A methionine in a β-strand of acylphosphatase, from Bacillota, marks the site facing this antibody Fv, with acidic helix residues nearby. All structures and binding outcomes here are computed predictions, and none comes from an experiment.

Target sequence: MIRKHIRFYGWVQGVGFRWRARHAADLVGAVGWVRNESDGSVSMEIQGTEEEIDRVILMIEQGSYVRIESMDVRTVPTEPDEHGFRIR

Starting Fv: VH: QVQLVQSGAEVKKPGASVKVSCKAFGYNVLRTYMHWVRQAPGQGLEWVGWIIMRSGETNYAQKFQGRVTMTRDTSISTAYMELSRLRSDDTAVYYCARRRWTGDGLDIWGQGTMVTVSS VL: DIQMTQSPSSVSASVGDRVTIACRASESIEYSLNWYQQRPGKAPQLLIYAASYLQSGVPSRFSGSGSGTDFTLTINSLQPEDFATYYCQQEYGLPLTFGGGTKLEIK

Numbering is sequential along each chain. Binder residues carry H: (heavy) or L: (light), and target residues have no prefix.

At the start, H:Tyr33 hydrogen-bonds to the backbone of that methionine, Met71, and H:Trp101 lies against Glu69, Ser70 and Met71. H:Arg54, H:Arg99 and H:Asp104 bond to the backbone along the same stretch, while H:Arg31 pairs with Glu61. Light-chain tyrosines reach Met1, Ile2, Glu50 and Pro77.

What does H:p.Ser55Asn + H:p.Gly103Arg do to this interface? Predicted affinity is higher, and the variant becomes the current lead. In CDR-H3, glycine only brushes Lys4, whereas arginine forms salt bridges with Glu50 and Asp54, despite lying near the positive Lys4. H:Asn55 in CDR-H2 just grazes Glu69. Elsewhere, H:Thr102 gains contact with Met71, and L:Tyr92 with Arg74. The salt bridges are a plausible cause, though the mutations are not tested apart.

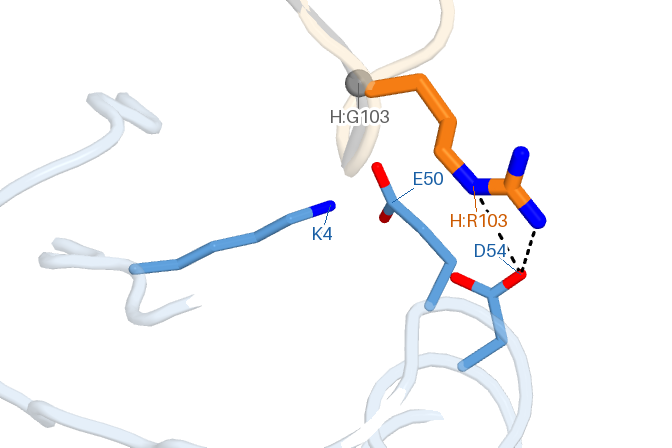
H:p.Gly103Arg, with the old residue in gray, the new side chain in orange, and target Lys4, Glu50 and Asp54 in blue. Each close-up shows one of several predicted models, with close polar atoms joined by dashes; only those that persist from model to model count as bonds in the text.

How does H:p.Ile52Arg + L:p.Tyr49Leu compare with the current lead? Its predicted affinity is lower. The CDR-H2 arginine keeps isoleucine's contact with Ser70 and adds a hydrogen bond. The framework leucine, however, gives up tyrosine's packing and hydrogen bond with Glu50, and H:Thr102 loses its bond to Asp54. Such losses may outweigh the gains.

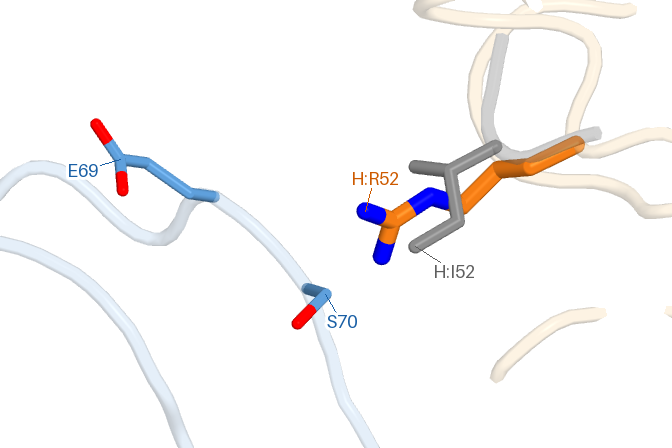
H:p.Ile52Arg beside target Glu69 and Ser70.

What happens with H:p.Ile52Glu + H:p.Arg99Tyr? Predicted affinity is much lower. The mutations replace the isoleucine against Ser70 and the CDR-H3 arginine bonded to the Val73 backbone. The variant cannot be placed reliably on the target, so its contacts offer no explanation.

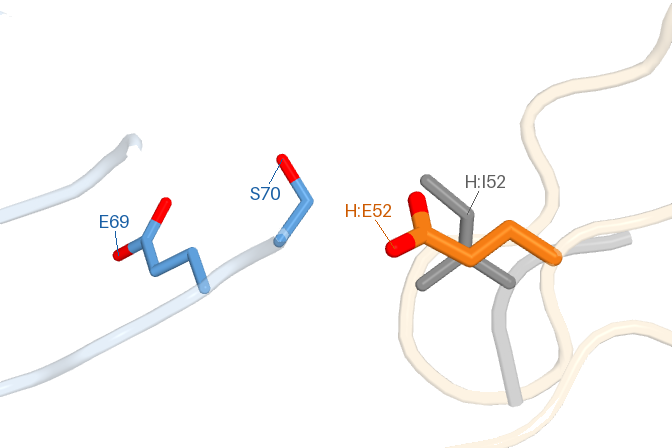
H:p.Ile52Glu with target Glu69 and Ser70.

Does H:p.Thr102Ser + H:p.Arg103Lys make a difference? Predicted affinity is about the same, and the current lead stays. Lysine keeps the salt bridges to Glu50 and Asp54, suggesting that either positive side chain suits this patch. Serine retains threonine's backbone bond to Lys4 but loses the Asp54 bond and the packing against Ile57 and Met71.

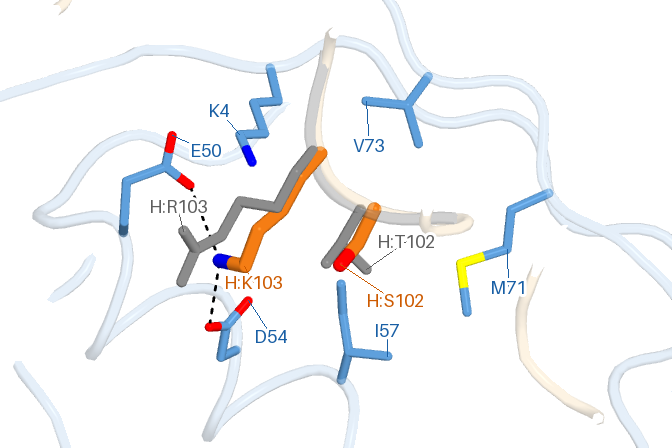
H:p.Thr102Ser + H:p.Arg103Lys among target Lys4, Glu50, Asp54, Ile57 and Met71.

And what of H:p.Arg99Lys + H:p.Thr102Ser? This pair gives higher predicted affinity, and both mutations are carried forward. H:Lys99 has no stable contact, whereas arginine reaches the Val73 backbone. H:Ser102 again lacks threonine's packing, but here it holds both Lys4 and Asp54. Since contacts are only lost, they do not explain the improvement.

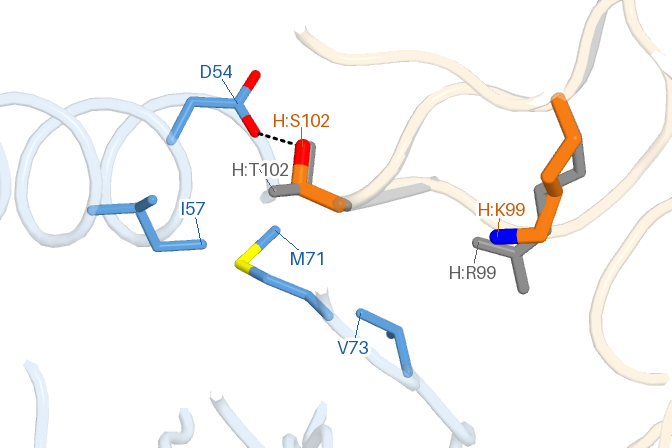
H:p.Arg99Lys + H:p.Thr102Ser near target Asp54, Ile57, Met71 and Val73.

Where does H:p.Tyr33Phe + H:p.Arg54Asn leave the design? With much lower predicted affinity than the current lead. Lacking a hydroxyl, the CDR-H1 phenylalanine loses the hydrogen bonds to Asp72 and the Met71 backbone. The shorter asparagine in CDR-H2 no longer bonds to the Ile68 backbone or rests firmly on Glu69. Either loss could loosen the hold on this strand.

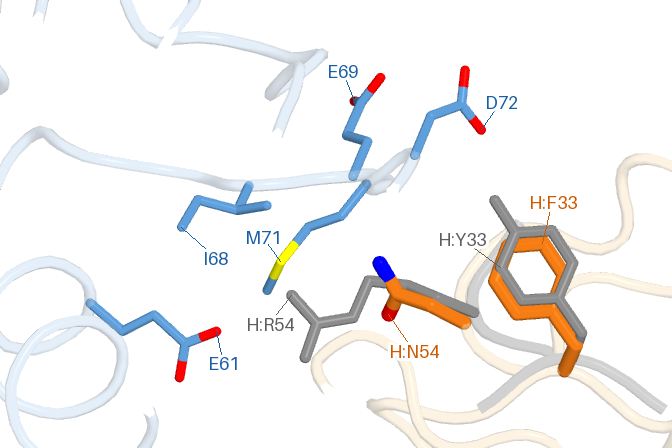
H:p.Tyr33Phe + H:p.Arg54Asn with target Ile68, Glu69, Met71 and Asp72.

How does H:p.Trp101Val + L:p.Tyr49Met fare? Predicted affinity is far lower, and no dependable complex emerges. In the current lead, the CDR-H3 tryptophan spans Ile68 through Met71, and L:Tyr49 bonds to Glu50. Valine offers much less surface and methionine has no hydroxyl, so both may contribute.

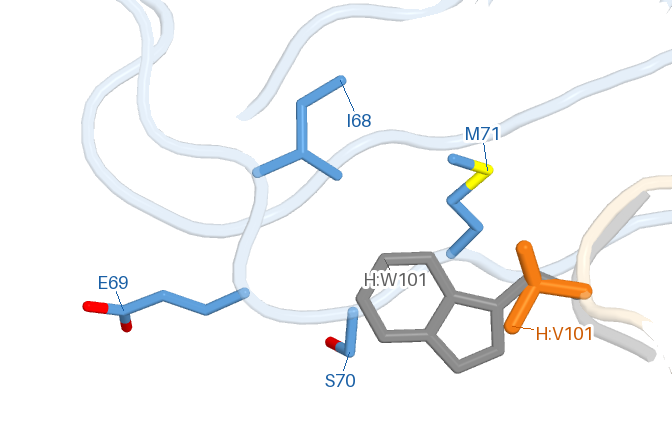
H:p.Trp101Val beside target Ile68, Glu69, Ser70 and Met71.

What follows from H:p.Ser102Asn + H:p.Asp104Arg? The variant has much lower predicted affinity. It enlarges the serine that bonds to Lys4 and Asp54, and reverses the charge of the aspartate that bonds to Thr75. Crowding or repulsion from nearby Arg74 is conceivable, but the modelled arrangement is too uncertain to tell.

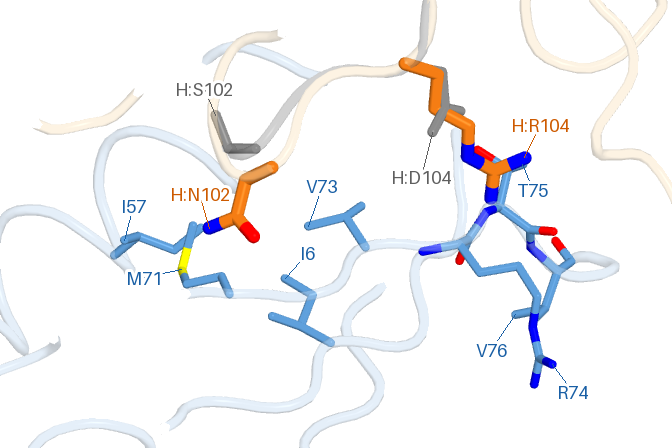
H:p.Ser102Asn + H:p.Asp104Arg laid onto the earlier design's pose, with target Ile57, Met71, Arg74 and Thr75.

What is the effect of H:p.Arg31His + H:p.Trp101Ile? Predicted affinity is far lower, with no trustworthy binding geometry. In CDR-H1, a mostly neutral histidine would probably replace arginine poorly opposite Glu61. Isoleucine, though hydrophobic, is unlikely to cover the strand as tryptophan's broad ring does.

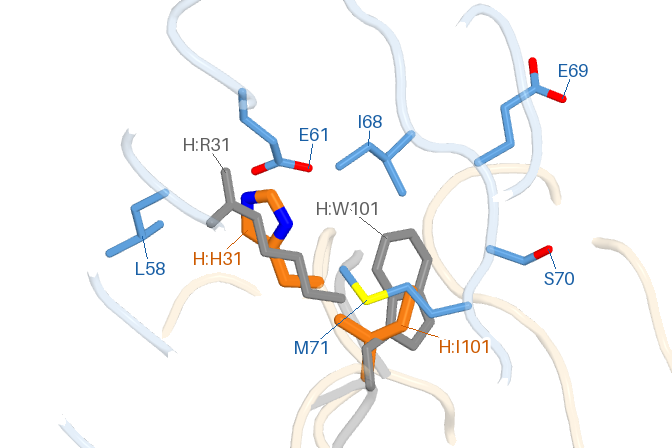
H:p.Arg31His + H:p.Trp101Ile with target Glu61 and Ile68 through Met71.

What does H:p.Asp104Glu do on its own? Predicted affinity is higher, making this variant the current lead. Glutamate keeps aspartate's hydrogen bond to Thr75, adds one to that residue's backbone, and lies against Arg74. The charge is unchanged, so the gain probably comes from the reach of the extra methylene.

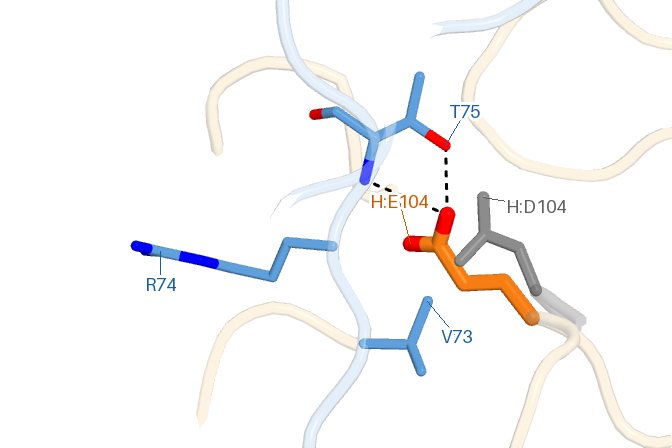
H:p.Asp104Glu alongside target Val73, Arg74 and Thr75.

How does the interface respond to H:p.Arg31Glu + H:p.Ser102Gly? Predicted affinity comes out lower. The salt bridge with Glu61 gives way to neighbouring negative charges. Glycine preserves the backbone bond to Lys4 but has no hydroxyl for Asp54. Both the repulsion and the missing bond may count.

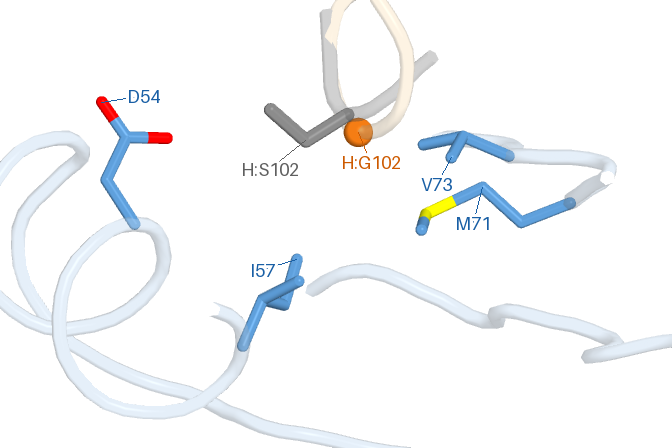
H:p.Ser102Gly near target Asp54, Ile57, Met71 and Val73.

What about H:p.Tyr33Thr + H:p.Arg103Leu? It has lower predicted affinity than the current lead. Threonine loses tyrosine's bond to the Met71 backbone. Leucine removes the positive charge beside Lys4, but also the salt bridges to Glu50 and Asp54. A new contact between L:Tyr31 and Thr75 apparently does not compensate.

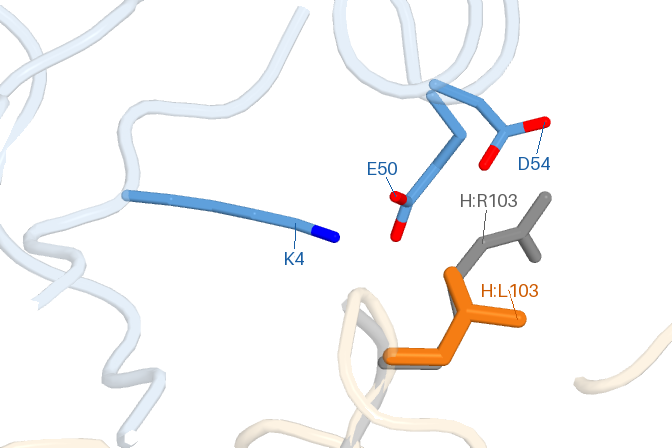
H:p.Arg103Leu with target Lys4, Glu50 and Asp54.

How does H:p.Trp101Asn behave alone? Predicted affinity is much lower, and the Fv's placement becomes uncertain. This variant isolates the tryptophan, whose broad contact with Ile68 through Met71 a small polar side chain presumably cannot supply. That reading also fits the valine and isoleucine variants.

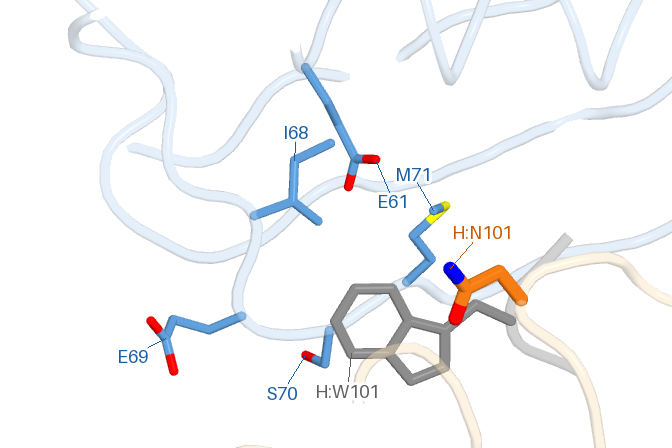
H:p.Trp101Asn laid onto the earlier design's pose, with target Glu61 and Ile68 through Met71.

What comes of H:p.Tyr33Ser + H:p.Glu104Asp? The result is lower predicted affinity. Serine makes no lasting contact in place of tyrosine's bond to Met71. Aspartate still bonds to Thr75, but lets go of its backbone and of Arg74. Both side chains seem too short.

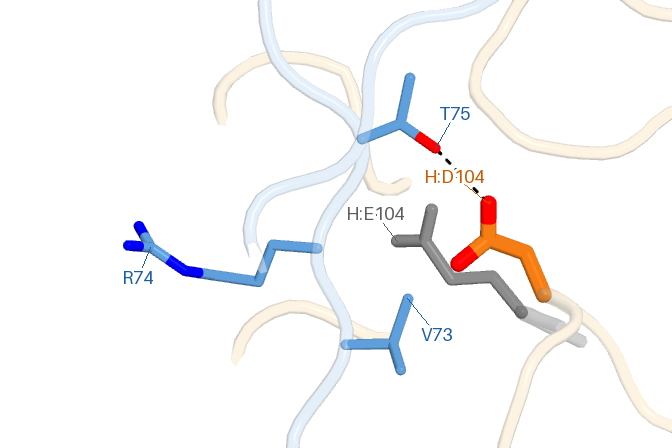
H:p.Glu104Asp beside target Val73, Arg74 and Thr75.

Does H:p.Asn55Lys shift the prediction? Predicted affinity is essentially unchanged, so asparagine stays. Both side chains merely skim Glu69, and lysine forms no salt bridge there. An opposite charge nearby is evidently not always enough.

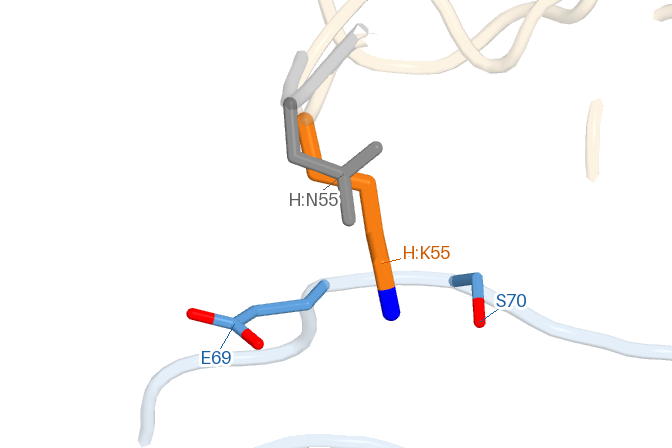
H:p.Asn55Lys near target Glu69 and Ser70.

How does H:p.Glu104Asp + L:p.Tyr92Leu compare? Predicted affinity is lower than the current lead's. In CDR-L3, leucine rests on Arg74 as tyrosine does, while aspartate again loses Arg74 and the Thr75 backbone. The shorter acid is a likely contributor, given the earlier single mutation there, though leucine may also matter.

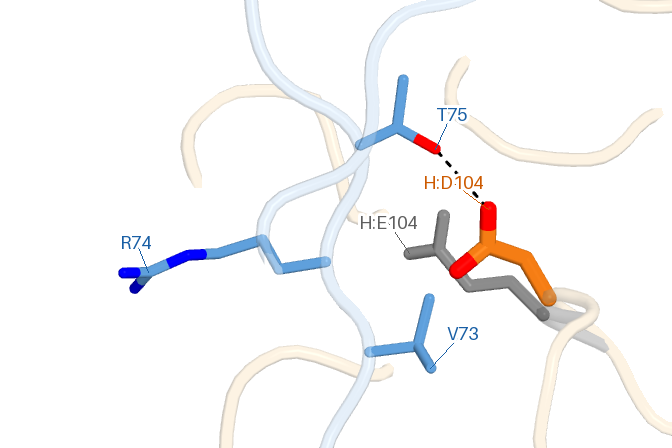
H:p.Glu104Asp with target Val73, Arg74 and Thr75.

The best design overall carries H:p.Ser55Asn + H:p.Arg99Lys + H:p.Thr102Ser + H:p.Gly103Arg + H:p.Asp104Glu. Its predicted affinity is much higher than the starting design's, and its interface is modelled with confidence.

Final Fv: VH: QVQLVQSGAEVKKPGASVKVSCKAFGYNVLRTYMHWVRQAPGQGLEWVGWIIMRNGETNYAQKFQGRVTMTRDTSISTAYMELSRLRSDDTAVYYCARKRWSREGLDIWGQGTMVTVSS VL: DIQMTQSPSSVSASVGDRVTIACRASESIEYSLNWYQQRPGKAPQLLIYAASYLQSGVPSRFSGSGSGTDFTLTINSLQPEDFATYYCQQEYGLPLTFGGGTKLEIK

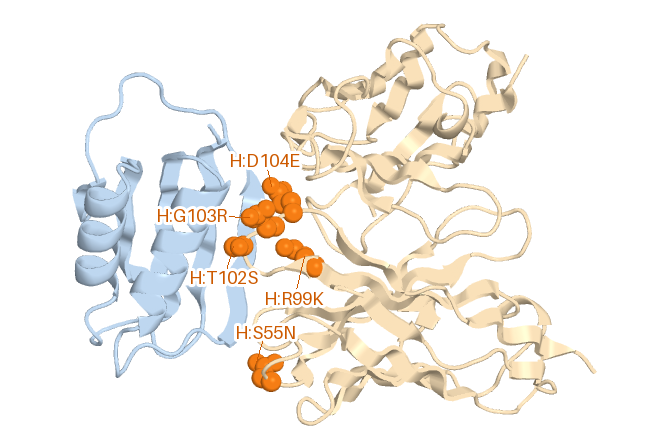
The whole final complex, with the target in pale blue, the binder in pale orange, and side chains that differ from the start as orange spheres.

Against this target, the predictions favor a CDR-H3 with a broad aromatic ring at H:101 over Ile68 through Met71, a positive side chain at H:103 for Glu50 and Asp54, and glutamate at H:104 to reach Arg74 and Thr75. A small hydroxyl side chain suits H:102, with serine faring best alongside H:Lys99. On the evidence of paired mutations, they also favor keeping H:Tyr33 and H:Arg54 for the target's backbone, H:Arg31 for Glu61, and L:Tyr49 for Glu50. H:55 accepts asparagine or lysine alike. The predictions argue against shrinking the tryptophan or shortening the glutamate and, less directly, against removing hydrogen-bonding hydroxyls, substituting charged residues for H:Ile52, or reversing the charge at H:31 or H:104.